# Reading a nanobody interface on a Spirosoma glucosaminidase domain protein

The target is a glucosaminidase domain-containing protein from Spirosoma, possibly a single domain of it, and the binder is a nanobody of 114 residues. All structures and binding outcomes here are computed, and none has been measured.

Target sequence: MARRWGDPVRLITETELLFPRTAVAIALLETGGFQARSMMKSHNWFGFRKNGRGFQKRIRKGYGEYASAQMMLADYQAWETDVCLRYGIKNEEQFRRWICRHYAADPDYPTKLAINLAEVNKTWQ

Starting nanobody: QVQLVESGGGLVQVGGSLRLSCVVSGSKFRSSVIGWYRQAPGKRREMVADIYIFGYTRYAGSVKGRFTISRDNAKKTSYLQMNNVKPEDTGVYYCRLISLYDYWGQGTQVTVSS

Structure prediction before any mutation:
């Protein structure tokens, strides 16, 4: 897993998130396989816009910038748990369905996320 | 059967210090968000502090710089260190554990007196 996409995937997979595989799949999609230079520089692997959770160091062009990937992952944990409680999400499939309906406007997002998750699951060991 | 038990509440003088503890059983403590909330008589329950993965914390503006939240994963315990307490800190303090489910303790009373 981590060897295919490097240290960002290792960090997410070693993080105790509710749904770490889905987190990897989102990050792969949002960053174009961790190649989006601005997102990697800002440590914003999920494309989070300005929010009030208090983990964002600054806002640049409407998007959060984080001091570290760890701080960004703490913000992700806050978001993940809030969404799951607020919408009664109890498993990863429900979470992915919610993401596909609310997270991005892209009509192809469900297909793209499913492709990335399939790759994550295939290489996860 | 997740249980949260708060302790350490009591009477404390203005400007004094108090340390609250929350022992958690029956959960994956390490992966959960842990929070402390408080409720004064006649008021809504409000967030005081949260602690996240990697030890990152958030604080209500009214307690920032005076209170410190921490966690000990080995003891499945969260602490709220309350320093320089004020009369407005009086209330019942609740420990909250957040994962796929939302768990609360029964609360511990803190009373700040002059």
């Amino acid at each position: 897993m981590a060897r295919r996409w490097g240290d960002p995937v290792r960090l997410i997979t070693e993080t105790e998130l509710l749904f770490p595989r889905t987190a990897v799949a989102i990050a792969l999609l949002e960053t174009g396989g961790f190649q989006a230079r601005s997102m990697m520089k800002s440590h914003n692997w999920f494309g989070f816009r300005k929010n009030g959770r208090g983990f964002q160091k600054r806002i640049r062009k409407g998007y959060g910038e984080y001091a570290s990937a760890q701080m960004m992952l703490a913000d992700y944990q806050a978001w993940e748990t809030d969404v799951c409680l607020r919408y009664g999400i109890k498993n990863e499939e429900q979470f992915r369905r919610w993401i596909c309906r609310h997270y991005a406007a892209d009509p192809d997002y469900p297909t793209k996320l499913a492709i990335n998750l399939a790759e994550v699951n295939k290489t996860w060991q | 059967q997740v249980q949260l038990v708060e302790s350490g509440g009591g009477l404390v003088q203005v400007g004094g210090s108090l340390r609250l503890s929350c022992v958690v059983s029956g959960s994956k403590f390490r992966s959960s968000v842990i929070g402390w909330y408080r409720q004064a008589p006649g008021k809504r329950r409000e967030m005081v502090a949260d602690i996240y993965i990697f030890g990152y914390t958030r604080y209500a503006g009214s307690v920032k710089g005076r209170f410190t939240i921490s966690r000990d994963n080995a003891k499945k315990t969260s602490y709220l260190q309350m320093n320089n307490v004020k009369p407005e800190d009086t209330g019942v303090y609740y420990c909250r554990l957040i994962s796929l489910y939302d768990y609360w303790g029964q609360g511990t009373q803190v009373t700040v007196s002059s």

Residues are numbered sequentially along each chain, without an antibody numbering scheme.

The starting design engages the target with all three binding loops. In CDR1, R30 and S31 lie against target E16, and V33 meets target Q77. CDR2 lays Y52, I53, F54 and Y56 across the target's helical surface from Q70 to A78 and the nearby loop residues T15 and F55, while R58 reaches target R53. In CDR3, I98 and D102 rest on target L85, L100 sits among target L18, F19, C84 and K90, and Y101 adjoins that same lysine.

Each mutant is built on the best design so far, called the incumbent, and compared with it. Mutations always refer to nanobody residues.

## S31T, Y52H and Y56F

S31 touches target E16 and forms a backbone hydrogen bond to Q77. Y52 contacts target F55 and A78, while Y56 covers F55, Q70, M71 and A74 and hydrogen-bonds to S68. Together, the three mutations sharply lower predicted affinity, and the starting design stays.

The mutant has no reliable modelled placement. Histidine may cover the nonpolar surface less well than tyrosine, but no single change can be blamed.

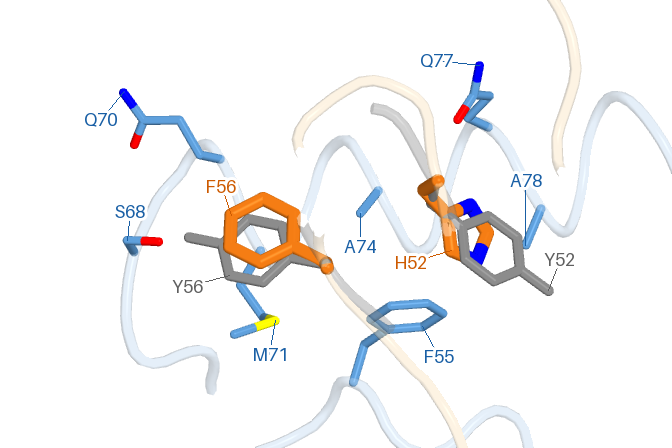
Y56F and Y52H near target F55, M71, A74 and A78, with old side chains in gray, new ones in orange and target residues in blue. In every panel, a dashed line is a polar contact in that particular model; some don't hold up in repeat predictions, and the text doesn't count them.

## Y101Q and D102N

In CDR3, Y101 leans on target K90 and D102 on target L85. The pair brings a predicted loss of affinity and is dropped.

Q101 leaves K90 and only grazes L85, which N102 still contacts. Nanobody R30 gains a salt bridge to target E16, without rescuing the result. Losing the ring beside the lysine is a plausible cost, as is removing a negative charge nearby.

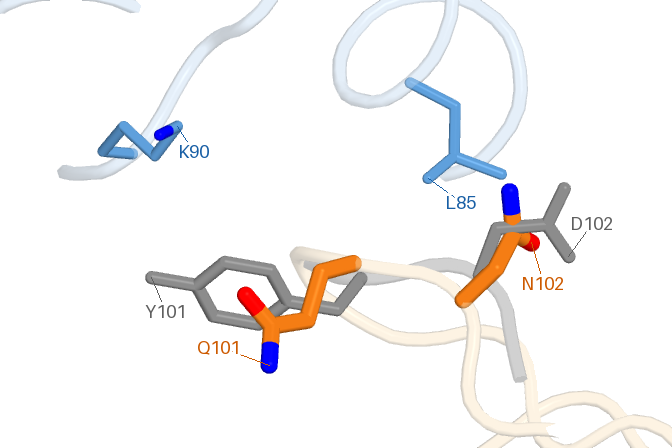
Y101Q and D102N with target L85 and K90.

## S31K

This mutation puts a long, positively charged side chain in place of the CDR1 serine that touches target E16 and bonds through its backbone to Q77. S31K is expected to strengthen the complex, and the mutant becomes the incumbent.

K31 keeps the E16 contact, although the bond to Q77 disappears. Attraction between lysine and glutamate is a likely explanation, even though no salt bridge between them is modelled.

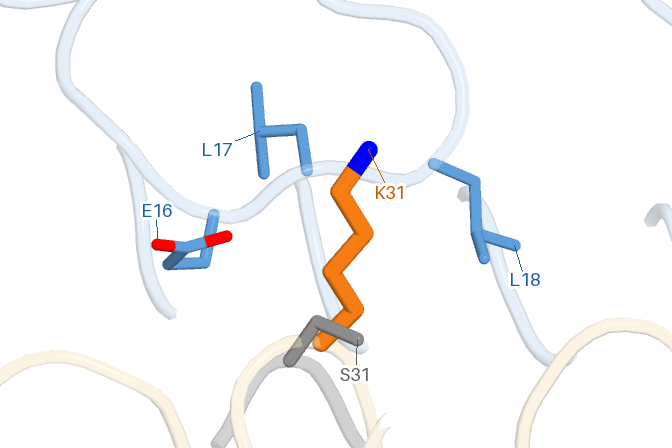
S31K beside target E16, L17 and L18.

## Y56R

Arginine replaces the CDR2 tyrosine that spans target F55, Q70, M71 and A74 and bonds to S68. The effect is a steep fall in predicted affinity, so Y56 stays.

No convincing bound arrangement emerges. The patch is largely nonpolar, and a charged group there probably gives up its surrounding water without finding a partner in return.

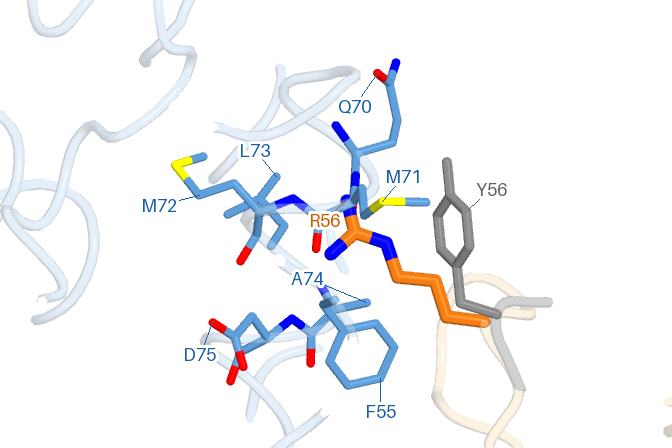
Y56R, superimposed on the earlier design's pose, with target F55, Q70, M71 and A74.

## Y56F and S99G

Y56F removes the hydroxyl from the ring that covers target F55, Q70, M71 and A74 and bonds to S68. S99G removes a CDR3 side chain that only brushes target L18 and T81. This mutant shows a predicted gain in affinity, and both mutations are carried forward.

F56 retains Q70, M71 and A74 but gives up F55 and S68. G99 lightly touches L18, T81 and L85, and nanobody K31 gains a hydrogen bond to the backbone of target L17. The credit cannot be divided, but the bond to S68 appears dispensable. In hindsight, S31T and Y52H are the likelier liabilities in the first mutant.

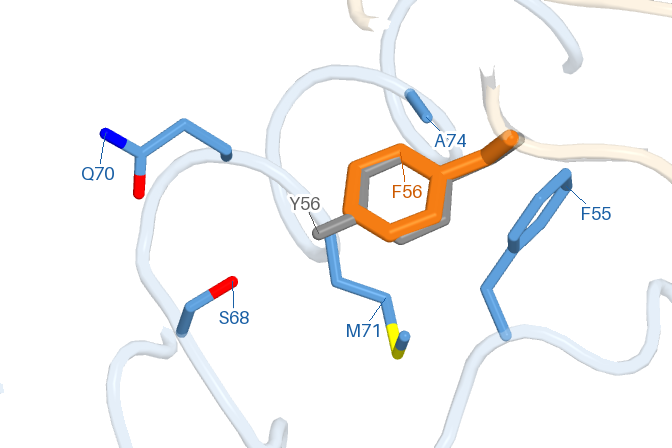
Y56F with target F55, S68, Q70, M71 and A74.

## K31F, I53R and R58V

K31 contacts target E16 and bonds to the L17 backbone. I53 nestles among target T15, E16, L73, A74 and Q77, with a backbone bond to Q77. R58 touches target F55 and bonds to the backbone of target R53. The combination is expected to weaken the complex greatly and is discarded.

The model cannot settle on a binding position. Two side chains lose their ability to donate hydrogen bonds, and a bulky charge enters a close-fitting site. Any of these changes could be responsible.

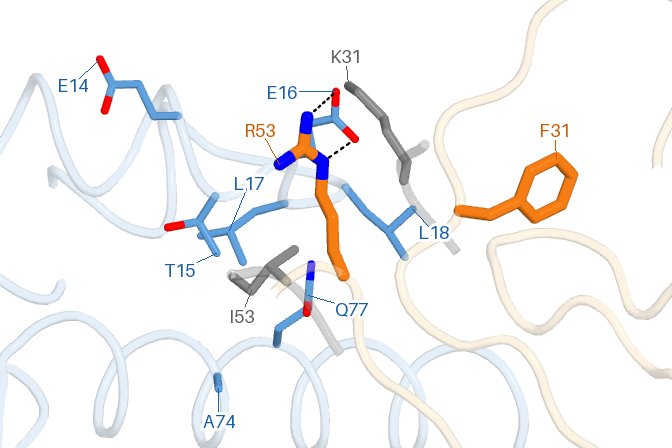
I53R and K31F with target T15, E16, L17, A74 and Q77.

## F54L and R58K

Both mutations lie in CDR2, where F54 contacts target L11, T15, Q70 and L73, and R58 engages target F55 and the R53 backbone. They cut predicted affinity heavily, and the incumbent stands.

K58 preserves both of arginine's interactions, and nanobody K31 gains a backbone bond to target Q77. L54, however, reaches only Q70. This points to the missing aromatic ring as the main cost, although the two mutations are not separated.

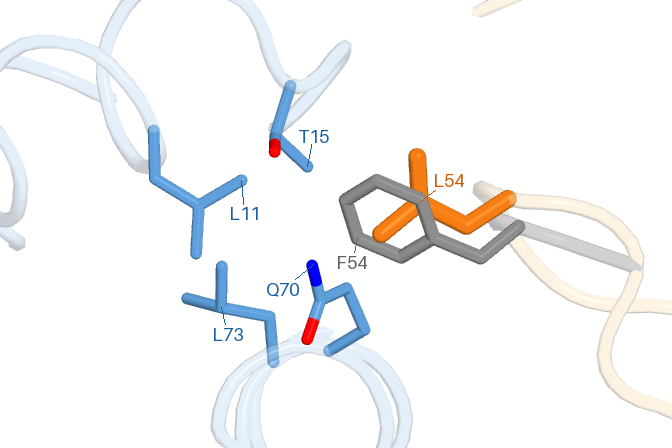
F54L with target L11, T15, Q70 and L73.

## R58L

Leucine now replaces the arginine that rests on target F55 and bonds to the backbone of target R53. The outcome is a predicted loss of affinity, and R58 is retained.

L58 contacts target G54 and F55 but cannot donate a side-chain hydrogen bond. Nonpolar contact alone seems a poor substitute for a polar link to this loop's backbone.

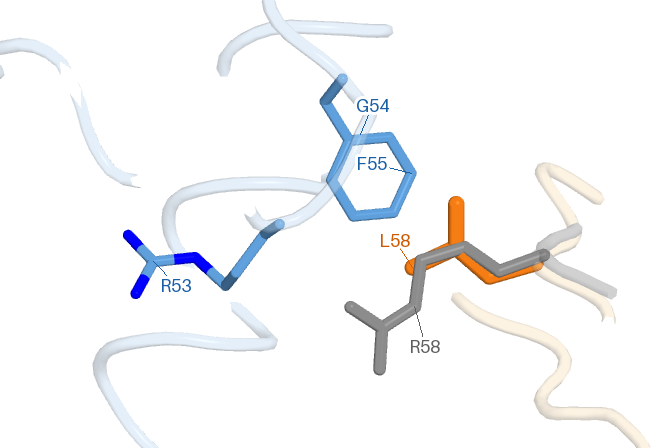
R58L beside target R53, G54 and F55.

## K31S and R58Y

K31S restores serine where lysine engages target E16 and the L17 backbone. R58Y puts a ring where arginine engages target F55 and the R53 backbone. The complex is expected to be much weaker, and neither mutation is kept.

S31 touches E16 and recovers its backbone bond to Q77, but loses L17. Y58 finds no stable contact, and nanobody I53 loses target T15 and E16. Both changes probably contribute, since each removes a residue favored in a single-mutation comparison.

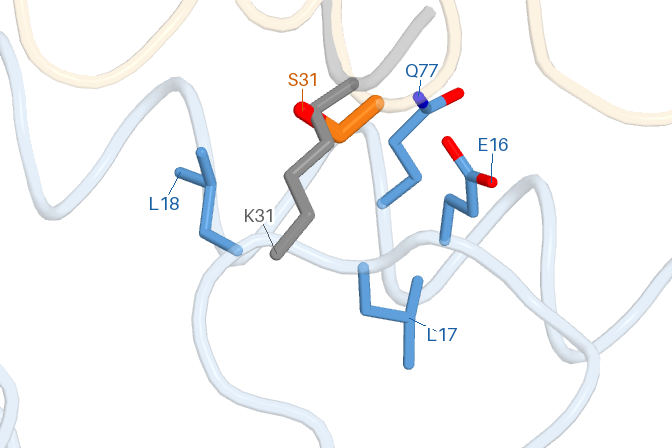
K31S with target E16, L17, L18 and Q77.

## V33I, I53V and I98R

Each loop receives one mutation. V33 touches target Q77, I53 contacts target T15, E16, L73, A74 and Q77, and I98 lies on target T81 and L85. The three together raise predicted affinity, and all pass into the new incumbent.

I33 extends to T81 as well as Q77. V53 gives up E16 and L73 but retains the rest, including its backbone bond to Q77, while R98 keeps only L85. The side chains may fit the helix better as a set, but the contacts do not single out a cause.

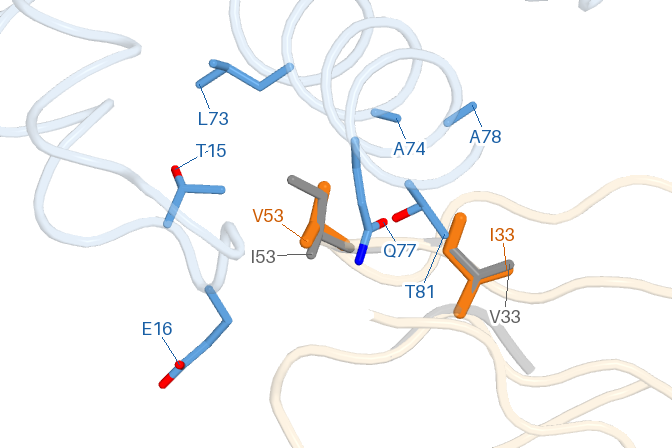
I53V and V33I with target T15, A74, Q77 and T81.

## F56L and G99N

F56 covers target Q70, M71 and A74, while G99 skims target L18, T81 and L85. Predicted affinity is about level, so the incumbent remains.

Both replacements keep the same partners. Elsewhere, nanobody R58 gains target G54, while K31 loses target L18 and its bond to L17. Position 56 apparently needs nonpolar bulk more than it needs a ring.

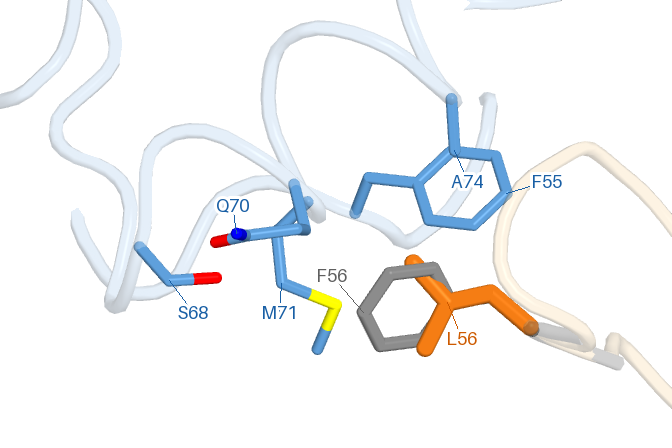
F56L with target Q70, M71 and A74.

## S32L, R98L and Y101H

S32 in CDR1 has only a glancing contact with target Q77. R98 rests on target L85, and Y101 on target K90. These mutations are expected to leave the complex about as strong as before, and are not adopted.

Each new residue repeats its predecessor's contact. Position 32 seems peripheral, the charge at 98 looks unnecessary, and histidine may supply enough of a ring beside K90.

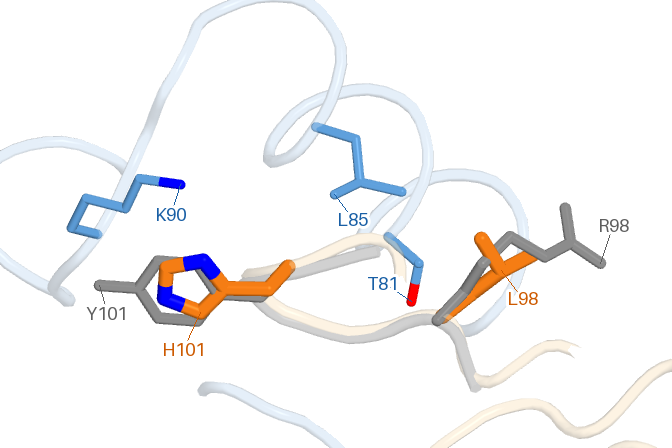
R98L and Y101H with target T81, L85 and K90.

## L100G, Y101W and D102M

L100 contacts target L18, F19, C84 and K90 and forms a backbone bond to K90. Its neighbors Y101 and D102 touch target K90 and L85, respectively. Changing all three lowers predicted affinity severely, and the incumbent is kept.

No dependable complex is obtained. Glycine removes the best-connected side chain in CDR3 and may loosen the loop, though the larger residues at 101 and 102 could also interfere.

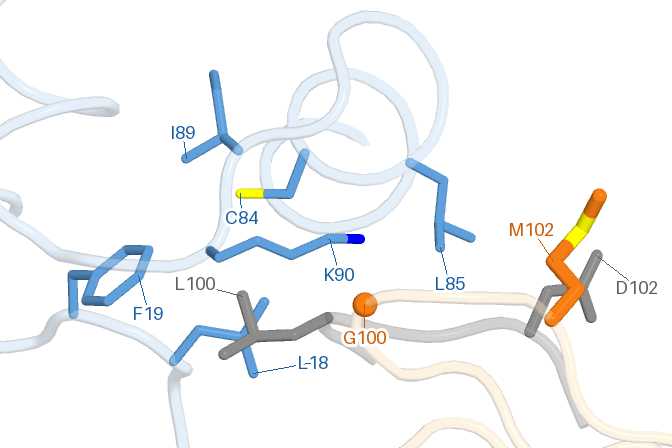
L100G and D102M, superimposed on the earlier design's pose, with target L18, F19, C84, L85 and K90.

## I33L

This mutation shifts the branch point of the CDR1 side chain lying against target Q77 and T81. Predicted affinity stays roughly the same, and I33 is retained.

L33 only grazes Q77 and loses T81, while nanobody K31 loses its bond to target L17. The thinner contacts do not explain the even result, which suggests that neither lost interaction is essential.

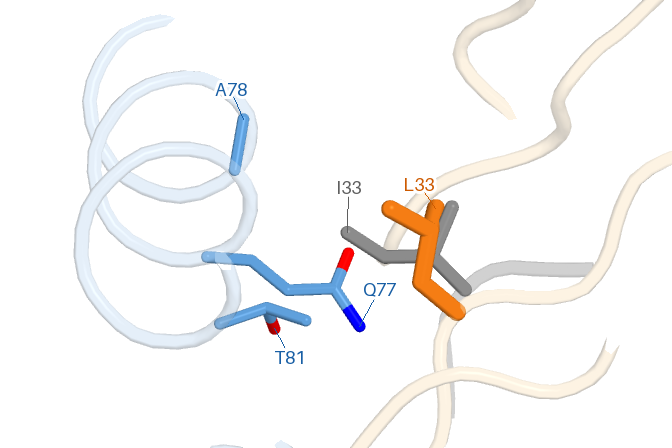
I33L with target Q77, A78 and T81.

## F56M

Flexible methionine replaces the ring over target Q70, M71 and A74. F56M is expected to leave binding strength essentially unchanged, so F56 stays.

M56 reaches the same residues. Nanobody Y52 adds target A74, and K31 loses its bond to target L17. Like leucine, methionine supports the view that this patch accepts nonpolar side chains of several shapes.

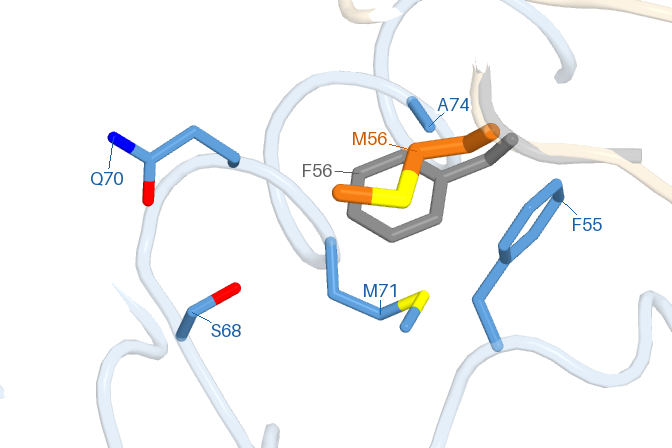
F56M with target Q70, M71 and A74.

## I33T and Y101R

I33 contacts target Q77 and T81, and Y101 lies alongside target K90. The two mutations reduce predicted affinity and are set aside.

T33 makes only faint contact with its partners, although nanobody Y52 gains target A74. R101 brings a positive charge close to K90. Since weaker contact at 33 is tolerated in I33L, repulsion is the likelier cause, but threonine's polarity may also matter.

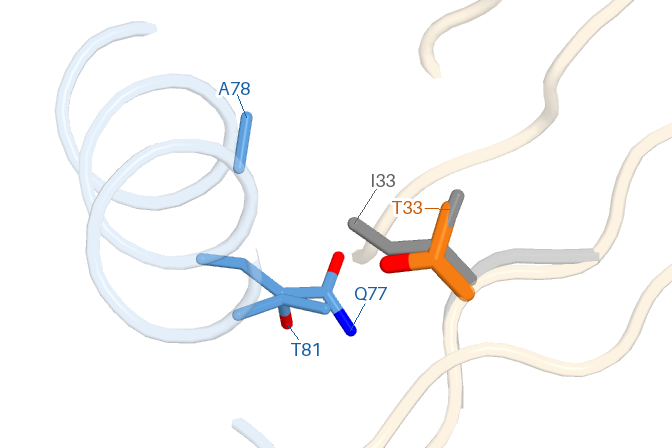
I33T with target Q77, A78 and T81.

## R98M and G99N

In CDR3, R98 rests on target L85 and G99 lightly touches target L18, T81 and L85. The mutant is predicted to be on a par with the incumbent and does not replace it.

M98 and N99 keep those contacts, while nanobody K31 loses target L18. Arginine, leucine and methionine all offer a hydrocarbon stretch, which may be all that L85 requires.

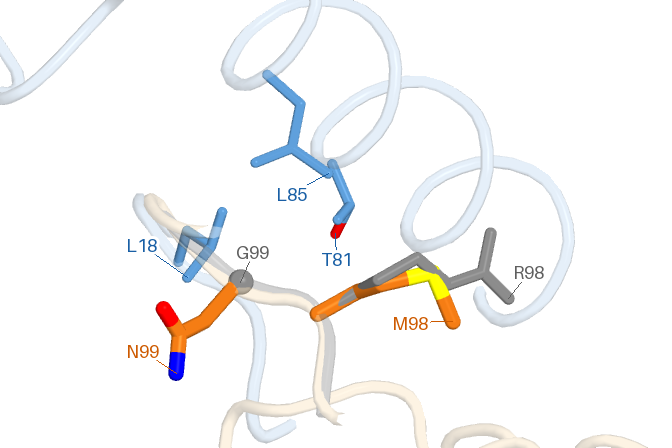
R98M and G99N with target L18, T81 and L85.

## L100K

Lysine replaces the leucine that sits among target L18, F19, C84 and K90 and bonds through its backbone to K90. L100K is expected to make little difference to the strength of the complex, and L100 remains.

K100 loses C84 but keeps the other interactions and adds a hydrogen bond to the K90 backbone. Nanobody K31 loses its bond to target L17. Lysine's hydrocarbon stem probably stands in for leucine, with the added bond perhaps offsetting the cost of its charge.

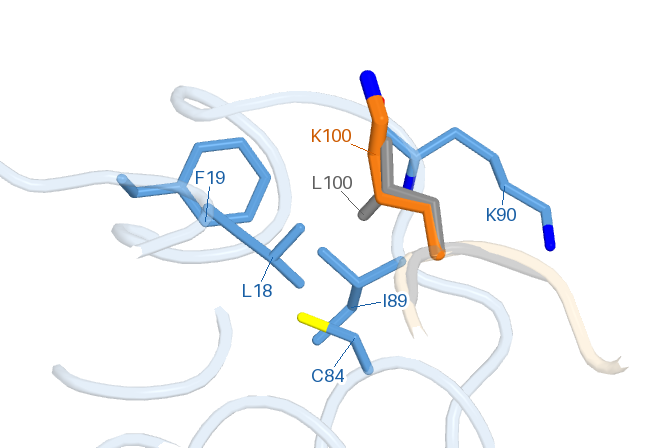
L100K with target L18, F19, C84 and K90.

## L100V

Valine shortens the same side chain, which spans target L18, F19, C84 and K90. The change leaves predicted affinity about where it was, and the incumbent holds.

V100 loses F19 and C84 but retains L18, K90 and the backbone bond to K90. These shared interactions may be the ones that matter most at this position.

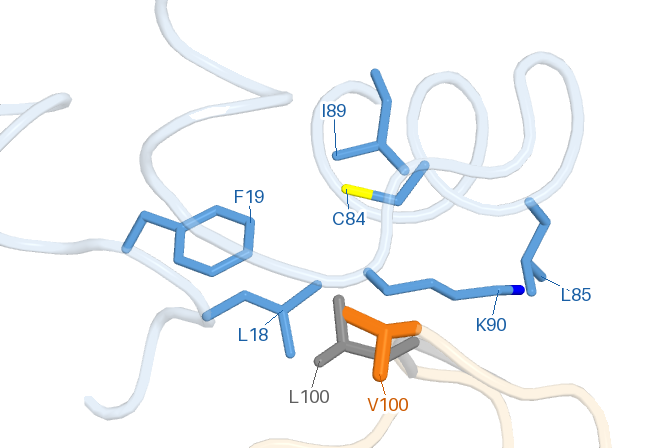
L100V with target L18, F19, C84 and K90.

## The resulting design

The best design overall carries S31K, V33I, I53V, Y56F, I98R and S99G. Its predicted binding is far better than that of the starting design, and its interface is modelled with confidence.

Final nanobody: QVQLVESGGGLVQVGGSLRLSCVVSGSKFRKSIIGWYRQAPGKRREMVADIYVFGFTRYAGSVKGRFTISRDNAKKTSYLQMNNVKPEDTGVYYCRLRGLYDYWGQGTQVTVSS

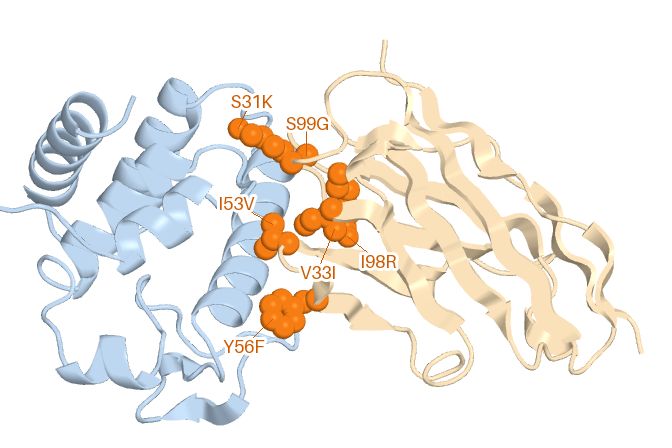
The whole final complex, with the target in pale blue, the nanobody in pale orange and the side chains that differ from the start as orange spheres.

## What the target asks of a binder

The predictions favor a mostly nonpolar CDR2 surface with polar contacts on either side. At nanobody position 56, phenylalanine, leucine and methionine all suit target Q70, M71 and A74. F54 appears to need its ring to span target L11, T15 and L73. The favored design also keeps Y52 against target F55 and A78, and a compact valine at 53 with a backbone bond to target Q77. Flanking these, the predictions favor lysine at 31 beside target E16, and arginine at 58 bonding to the backbone of target R53.

In CDR3, leucine, valine or lysine at 100 maintains contact with target L18 and K90, and tyrosine or histidine at 101 suits K90. There is more latitude at 32, 98 and 99, and either isoleucine or leucine serves at 33.

The clearest predicted penalties come from arginine at 56 and from losing the hydrogen-bond donor at 58. Mutants with several changes also caution, less directly, against shrinking F54, placing arginine at 53 or 101, replacing the ring at 101 with glutamine, or stripping position 100 to glycine.